# Designing a nanobody against prefoldin subunit beta

The target was prefoldin subunit beta from an unclassified Methanosphaera.

Target sequence: MDMPQNVQEQLNQFQQVQQQAQSIAMQKQTVTLQINEAKKALDELSKTDDDRDVYRTSGPLLIKTTKADSESELKDNIEMLEIRQKTIEKQEKRIASRLEELQESLQSAMNQMQQ

Starting nanobody, numbered sequentially along the chain: QVQLQESGGGLVQAGGSLRLSCAASGGTSKLYYMAWFRQAPGKAREFAAGINLRAGSTDYEDSVKGRFTISRDNAKNTMYLQMNSLKPEDTAVYYCAADDDKYILSVSNEFDYEYWGKGTQVTVSS

A model of the two together, with the target as the first chain:
């Protein structure tokens, strides 16, 4: 069955937005994992003595640092990741609303073809 | 609520110019980003040009760089798209978009924009 041009156009848009929905869902999963890992690291660090040697990697180097500096860095990273997470969630909501609109329009157009 | 109204579309011969306008109303002092998107027949909507209203920086899709210029008249709350050296491939409905959140993922991502106009048709004949 040949599709009218307006139905084909709506289908193309729906498929594109579905791909974007998949991409944003993957980004959300990645950011959520990064936040959880950073929070776990911060929690484990809080259980160590203040005078214990702390090391971080920088490429091939192992750089001595302090518990205080490491805690500050982790907290800053968590804050930035949480801002990014909120931005991703905003996009996710907009994509979901757009998919609902496109699905309703496509269903309405398909129903008109049966009449 | 922020409302956007596009104007200035029409029919033009290849090589010609058009200037699109997007008039914004309803709380526009909070806007951080504005952009133009376009949708050619049978294609998905794509980014054309965007502007960060606070920093003044602009960004353009590669195929329009050097031909299109985005600008804003702060006094009139109006964004413009000057389109020069138009090609038949530029034929599309052009949409104005805006957002009031300083945190976005990309100026070129249509899902970072809360407010949208209804579009204006630009047709470029060969």
């Amino acid at each position: 069955m040949d599709m009218p041009q307006n139905v084909q156009e709506q289908l193309n848009q729906f498929q594109q937005v579905q791909q974007q929905a998949q991409s944003i869902a993957m980004q959300k999963q990645t950011v959520t994992l990064q936040i959880n890992e950073a929070k776990k690291a911060l929690d484990e660090l809080s259980k160590t003595d203040d005078d214990r040697d702390v090391y971080r990697t920088s490429g091939p180097l192992l750089i001595k640092t302090t518990k205080a500096d490491s805690e500050s860095e982790l907290k800053d990273n968590i804050e930035m990741l949480e801002i990014r997470q909120k931005t991703i969630e905003k996009q996710e909501k907009r994509i979901a609303s757009r998919l609902e609109e496109l699905q309703e329009s496509l269903q309405s157009a398909m129903n008109q073809m049966q009449q | 609520q922020v409302q956007l109204q596009e104007s200035g579309g029409g029919l033009v011969q290849a090589g010609g110019s058009l200037r699109l306008s997007c008039a914004a109303s309803g709380g526009t002092s909070k806007l951080y980003y504005m952009a133009w998107f376009r949708q050619a027949p049978g294609k998905a909507r794509e980014f054309a040009a965007g502007i960060n209203l606070r920093a003044g920086s602009t960004d353009y899709e590669d195929s329009v760089k050097g031909r299109f210029t985005i600008s804003r008249d702060n006094a009139k709350n109006t964004m413009y798209l000057q389109m020069n050296s138009l090609k038949p491939e530029d034929t599309a409905v052009y949409y104005c978009a805006a957002d009031d959140d300083k945190y976005i993922l990309s100026v070129s991502n249509e899902f970072d924009y809360e407010y949208w106009g209804k579009g204006t048709q630009v047709t470029v004949s060969s």

All structures and binding effects described here were predicted by computation, and none was measured in a laboratory.

## Aromatic side chains of CDR3

The first design carried Y103->T in the binder's CDR3, where the tyrosine had rested against the target's I83. The change rendered the binder less potent in the prediction than the starting design. The variant could not be placed on the target with confidence, so its contacts were unknown. Threonine was probably too short to cover I83 as the aromatic ring had.

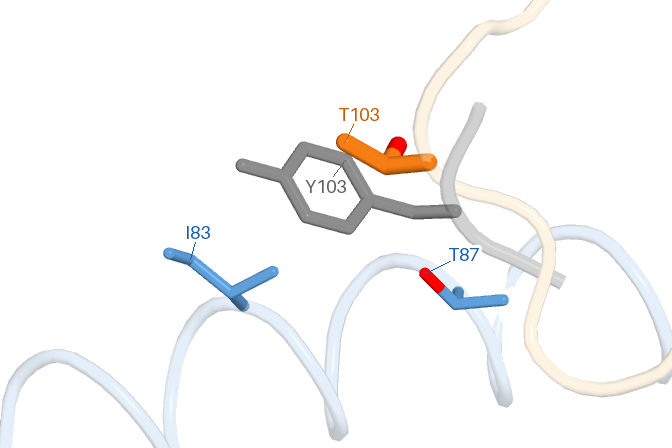
Y103->T near the target's I83 and T87, with the old side chain in gray, the new one in orange and target residues in blue. The close-ups each come from a single predicted structure, whose polar contacts are dashed; some don't hold up in repeat predictions, and the text doesn't count them.

The next design combined Y103->W + F111->I. While Y103 touched I83, the binder's F111 lay against the target's V17, Q20, Q91, R94, I95 and R98, and its backbone hydrogen-bonded to R94. With this pair, computed binding came out far weaker than for the starting design, and no reliable complex emerged. Losing so widely connected a ring was a plausible cause, although the two changes could not be separated.

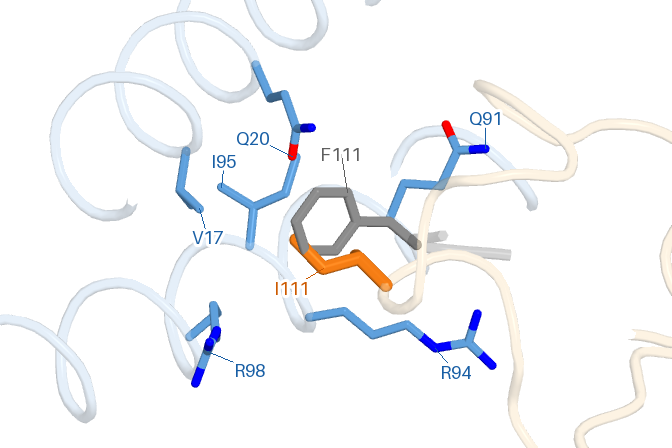
F111->I among the target's V17, Q20, Q91, R94, I95 and R98.

F111->S changed that same phenylalanine by itself. Carrying the serine, the binder was greatly impaired in predicted binding, and its position on the target was uncertain. The ring had covered the target's V17 and I95 along with the hydrocarbon stems of nearby glutamines and arginines. A small polar side chain would presumably have left that surface bare.

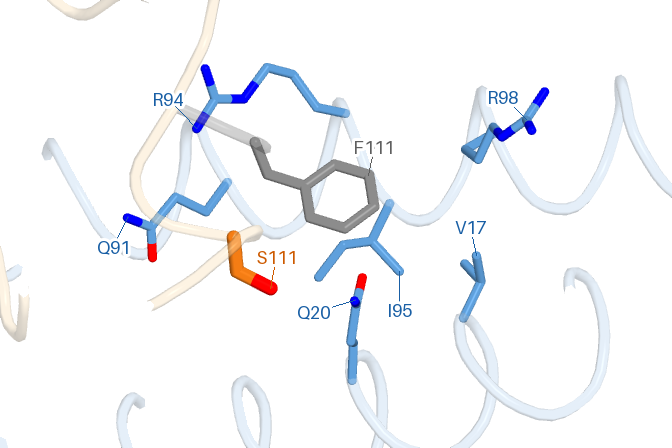
F111->S with the target's V17, Q20, Q91, R94, I95 and R98.

## The loop beside the target's T87, K90 and Q91

D99->E lengthened a CDR3 aspartate that formed salt bridges with the target's K90 and R94. The binder with this change was predicted to outbind the starting design, and it became the best design so far. Glutamate kept the same partners, so the contacts alone did not explain the gain. Its extra methylene may have let the carboxylate reach them with less strain.

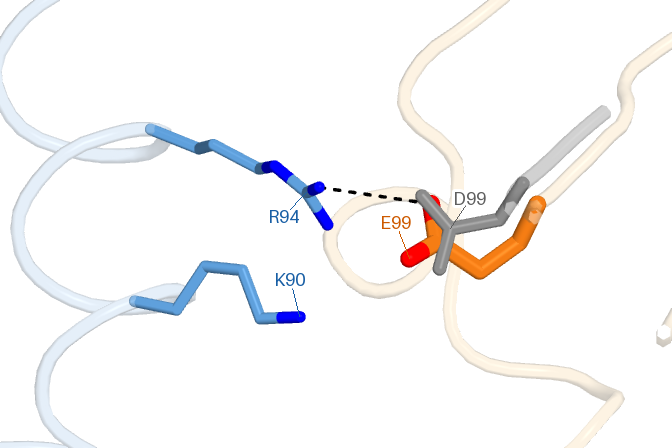
D99->E beside the target's K90 and R94.

L53->V + L105->E was then added to the E99 design. The binder's L53, in CDR2, had no lasting contact with the target, whereas L105, in CDR3, nestled against the target's R84, T87, I88 and Q91. The sequence containing both changes bound far more tightly in the model and took over as the best design so far.

V53 made no consistent contact either, while E105 exchanged the leucine's packing for a hydrogen bond to Q91. Elsewhere, the backbone of the binder's Y103 gained a hydrogen bond to T87, E99 lost its salt bridge to K90, and N109 lost its hydrogen bond to Q91. The loop appeared to have settled differently, but this design alone could not assign the gain to either change.

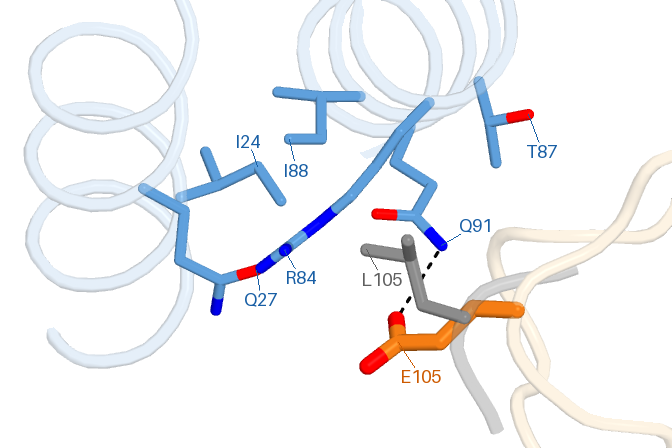
L105->E with the target's I24, Q27, R84, T87, I88 and Q91.

E105->Q replaced the glutamate that hydrogen-bonded to the target's Q91 with its neutral amide. Per the model, this sharply lowered affinity relative to the best design so far. Q105 hydrogen-bonded to the target's Q27 and Q91 and also lay against Q91, but the binder's E110 lost its salt bridge to R98. Since the two side chains are nearly the same size, negative charge probably mattered on this positively charged face. Added local contacts did not guarantee a better design.

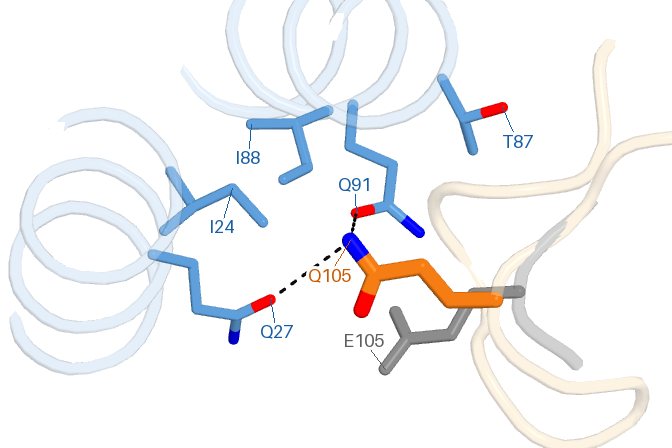
E105->Q near the target's I24, Q27, T87, I88 and Q91.

Y103->S + N109->Q altered the tyrosine that leaned on the target's I83 and bonded to T87 through its backbone, together with an asparagine that now only grazed Q91. The pair rendered the binder far less potent, by prediction, than the best design so far. No dependable binding arrangement was found. The result agreed with the earlier cost of shrinking Y103, though Q109 may have contributed.

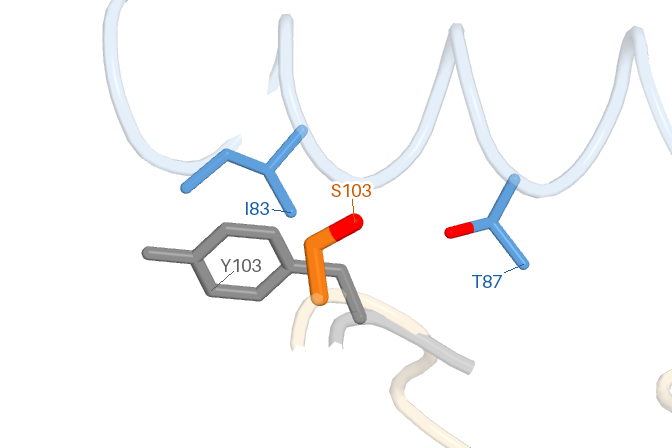
Y103->S beside the target's I83 and T87.

## Charged positions and their neighbors

E114->Q removed the charge from a CDR3 glutamate that formed a salt bridge with the target's R94. With this change, modelled binding came out about equal to that of the best design so far, which retained E114. The glutamine still reached R94, now through a hydrogen bond. A neutral partner seemed sufficient here, perhaps because the binder's E99 already offered that arginine a negative charge.

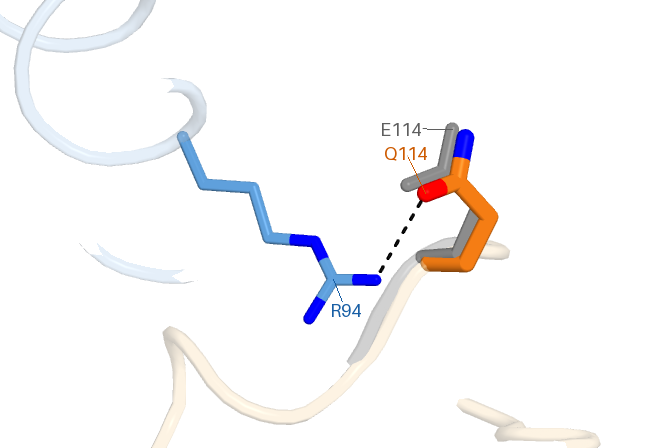
E114->Q next to the target's R94.

E105->L put leucine back in place of the glutamate bonded to the target's Q91, while keeping V53. Carrying this change, the binder was severely impaired in computed binding compared with the best design so far. Leucine again lay against R84, T87, I88 and Q91. The E99 salt bridge to K90 and the N109 hydrogen bond to Q91 returned, and the Y103 backbone bond to T87 disappeared.

This reversal isolated position 105 and indicated that glutamate, rather than V53 alone, had driven the earlier gain. Both a hydrophobic and a neutral polar residue had fallen well short of it, again suggesting a role for its charge.

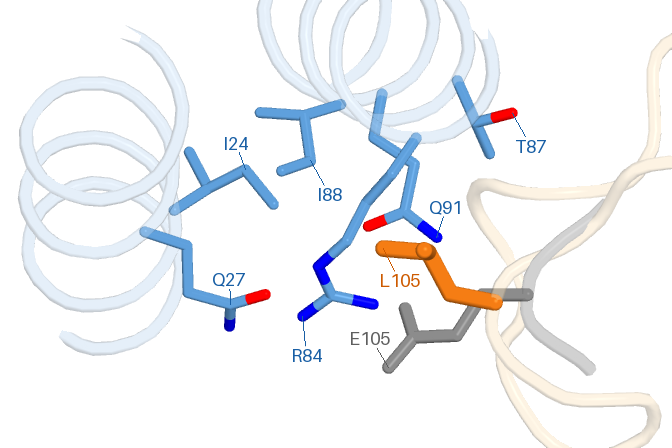
E105->L with the target's I24, Q27, R84, T87, I88 and Q91.

D101->V replaced the CDR3 aspartate that formed a salt bridge with the target's K90. The binder with valine was predicted to underperform the best design so far by a wide margin, and it had no well-defined placement. With E99 no longer reaching K90, D101 had been that lysine's remaining acidic partner, a role that valine could not fill.

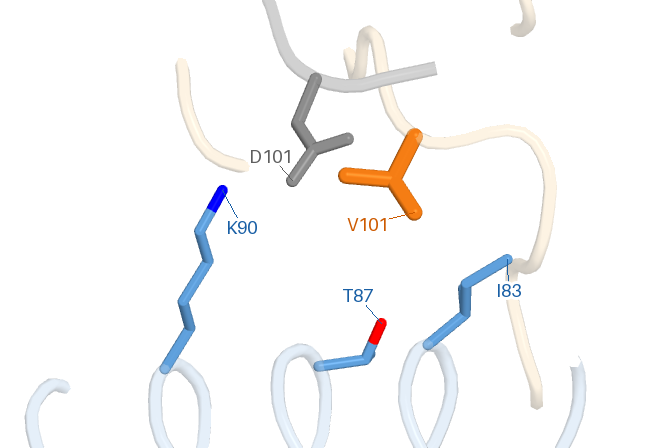
D101->V near the target's I83, T87 and K90.

F111->N + Y113->M changed two aromatic residues of CDR3. At this stage F111 sat against the target's Q91, R94, I95 and R98, with its backbone bonded to R94, while Y113 only brushed R94. The sequence containing the pair was computed to bind much more loosely than the best design so far, with no trustworthy structure for the complex. The serine variant made the loss of F111 the likelier cause, but an effect of M113 could not be excluded.

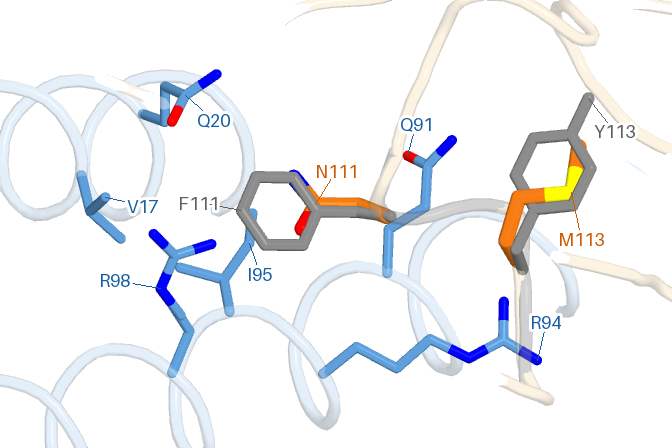
F111->N + Y113->M laid onto the earlier design's pose, with the target's V17, Q20, Q91, R94, I95 and R98.

In I104->L + E110->V, the binder's isoleucine had made only marginal contact with the target's T87, and its glutamate had formed a salt bridge with R98. Per the model, the combination greatly lowered affinity against the best design so far and left the binding mode unresolved. Valine could not compensate the charge of R98, which also lay close to the binder's positively charged framework residue R45. That was a possible explanation, although L104 might also have disturbed the loop.

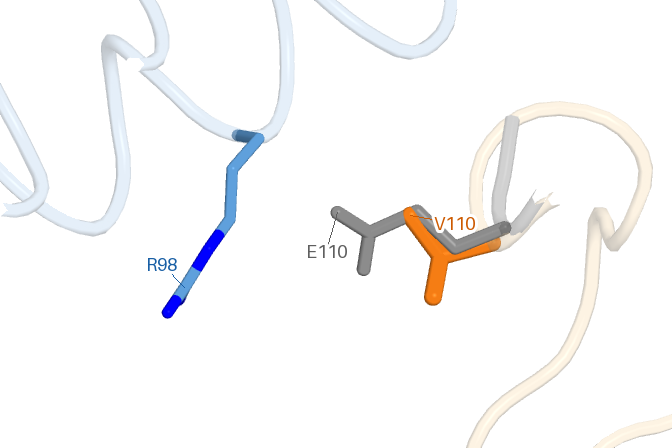
E110->V beside the target's R98.

D101->L placed a longer, nonpolar side chain at the aspartate paired with the target's K90. This rendered the binder much less potent in the calculation than the best design so far, and no convincing complex was obtained. Valine and leucine differ in length and branching yet fared alike, which pointed to the missing carboxylate as the shared problem.

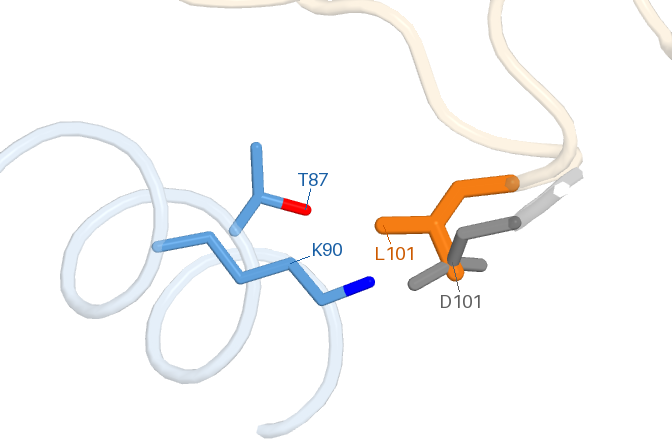
D101->L near the target's T87 and K90.

E110->F + Y113->W put large aromatic side chains in place of the glutamate paired with the target's R98 and the tyrosine that skimmed R94. With these changes, predicted binding came out far weaker than for the best design so far, and the binder's placement was uncertain. Aromatic rings can stack against arginine, but nothing here suggested that this replaced the salt bridge. Both designs lacking E110 had carried a second change, so its importance remained an inference.

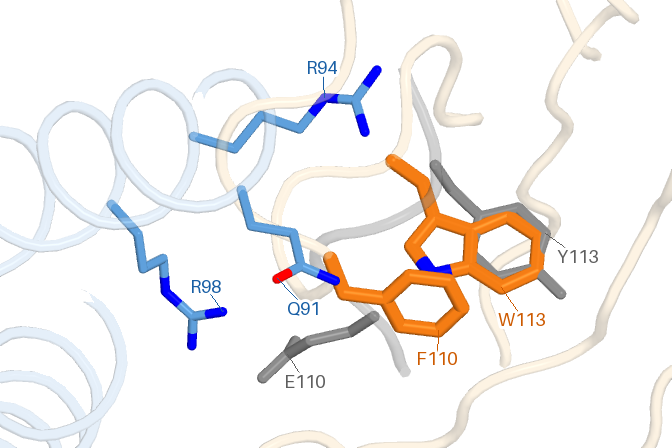
E110->F + Y113->W laid onto the earlier design's pose, with the target's Q91, R94 and R98.

## Along the target helix from I83 to R98

The next design was Y103->W + D112->N. The binder's Y103 contacted the target's I83 and, through its backbone, T87. D112 both lay against and hydrogen-bonded to Q91, and its backbone bonded to R94. Carrying the pair, the binder was heavily impaired in modelled binding relative to the best design so far.

W103 preserved the tyrosine's contacts and also reached the target's M80, while N112 kept the hydrogen bonds but no longer packed against Q91. These modest differences did not readily explain so large a drop. The lost negative charge or the bulk of tryptophan could have been responsible.

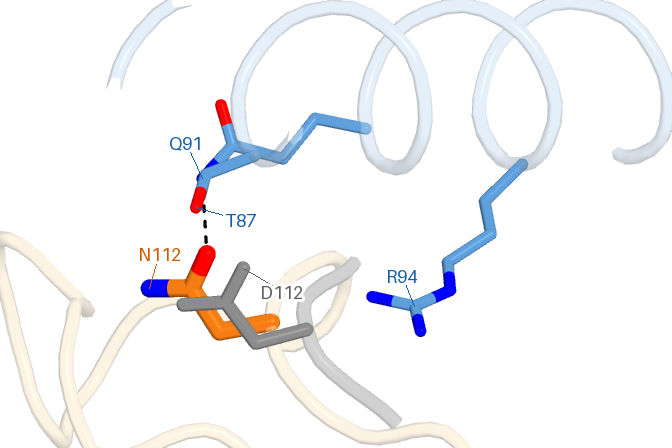
D112->N with the target's T87, Q91 and R94.

Y103->G + E105->K removed the side chain resting on the target's I83 and reversed the charge of the residue bonded to Q91. The binder with both changes was expected to underperform the best design so far by a large margin, and it could not be positioned reliably. Glycine may have loosened the loop, and lysine may have been repelled by the basic target surface. Both positions had been sensitive to single changes, so either could have accounted for the loss.

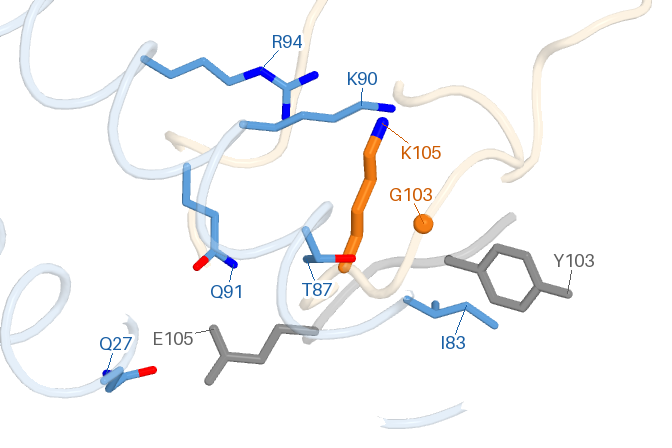
Y103->G + E105->K laid onto the earlier design's pose, with the target's Q27, I83, T87, K90, Q91 and R94.

F111->V + E114->D shrank the binder residue lying against the target's Q91, R94, I95 and R98 and shortened a glutamate paired with R94. The sequence containing these changes bound far more loosely in the prediction than the best design so far, and its contacts could not be established. Because position 114 had tolerated glutamine and no design lacking F111 had held up, valine was the stronger suspect. The shorter reach of aspartate was never tested alone.

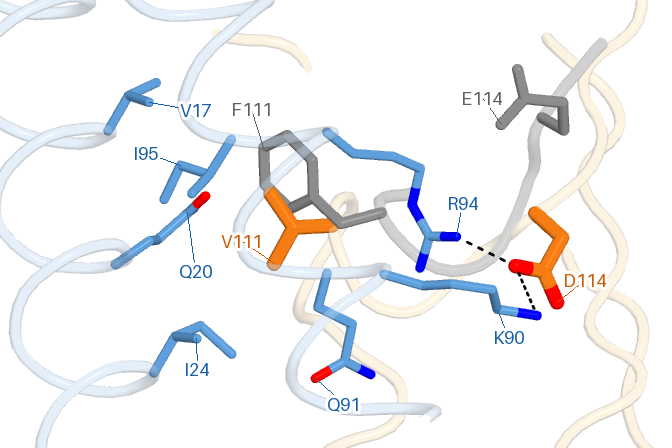
F111->V + E114->D with the target's V17, Q20, I24, K90, Q91, R94 and I95.

## The whole interface

The best design overall carried L53->V + D99->E + L105->E and was predicted to bind far better than the starting nanobody. Its modelled interface was moderately confident. CDR3 supplied nearly all the contacts, joined by a hydrogen bond from the framework residue Q39 to the target's Q13.

Final nanobody: QVQLQESGGGLVQAGGSLRLSCAASGGTSKLYYMAWFRQAPGKAREFAAGINVRAGSTDYEDSVKGRFTISRDNAKNTMYLQMNSLKPEDTAVYYCAAEDDKYIESVSNEFDYEYWGKGTQVTVSS

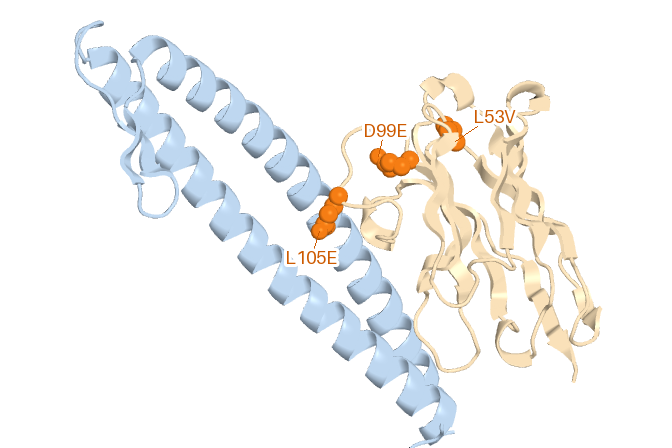
The final complex, with the target in pale blue, the binder in pale orange and the side chains that differ from the start as orange spheres.

The predictions favored an acidic CDR3 laid along the target helix bearing K90, R94 and R98. In the binder, they favored D101 opposite K90, glutamate over aspartate at position 99 opposite R94, and glutamate at position 105 beside Q91. E110 opposite R98 and D112 against Q91 also seemed worth keeping, although they were only changed in pairs. Position 114 accepted either glutamate or glutamine.

Among these charges, the predictions favored two aromatic anchors: F111 against the target's Q91, R94, I95 and R98, and Y103 against I83. They argued against shrinking either ring, placing hydrophobic residues at position 101, or removing the negative charge at position 105, even when the replacement made more contacts.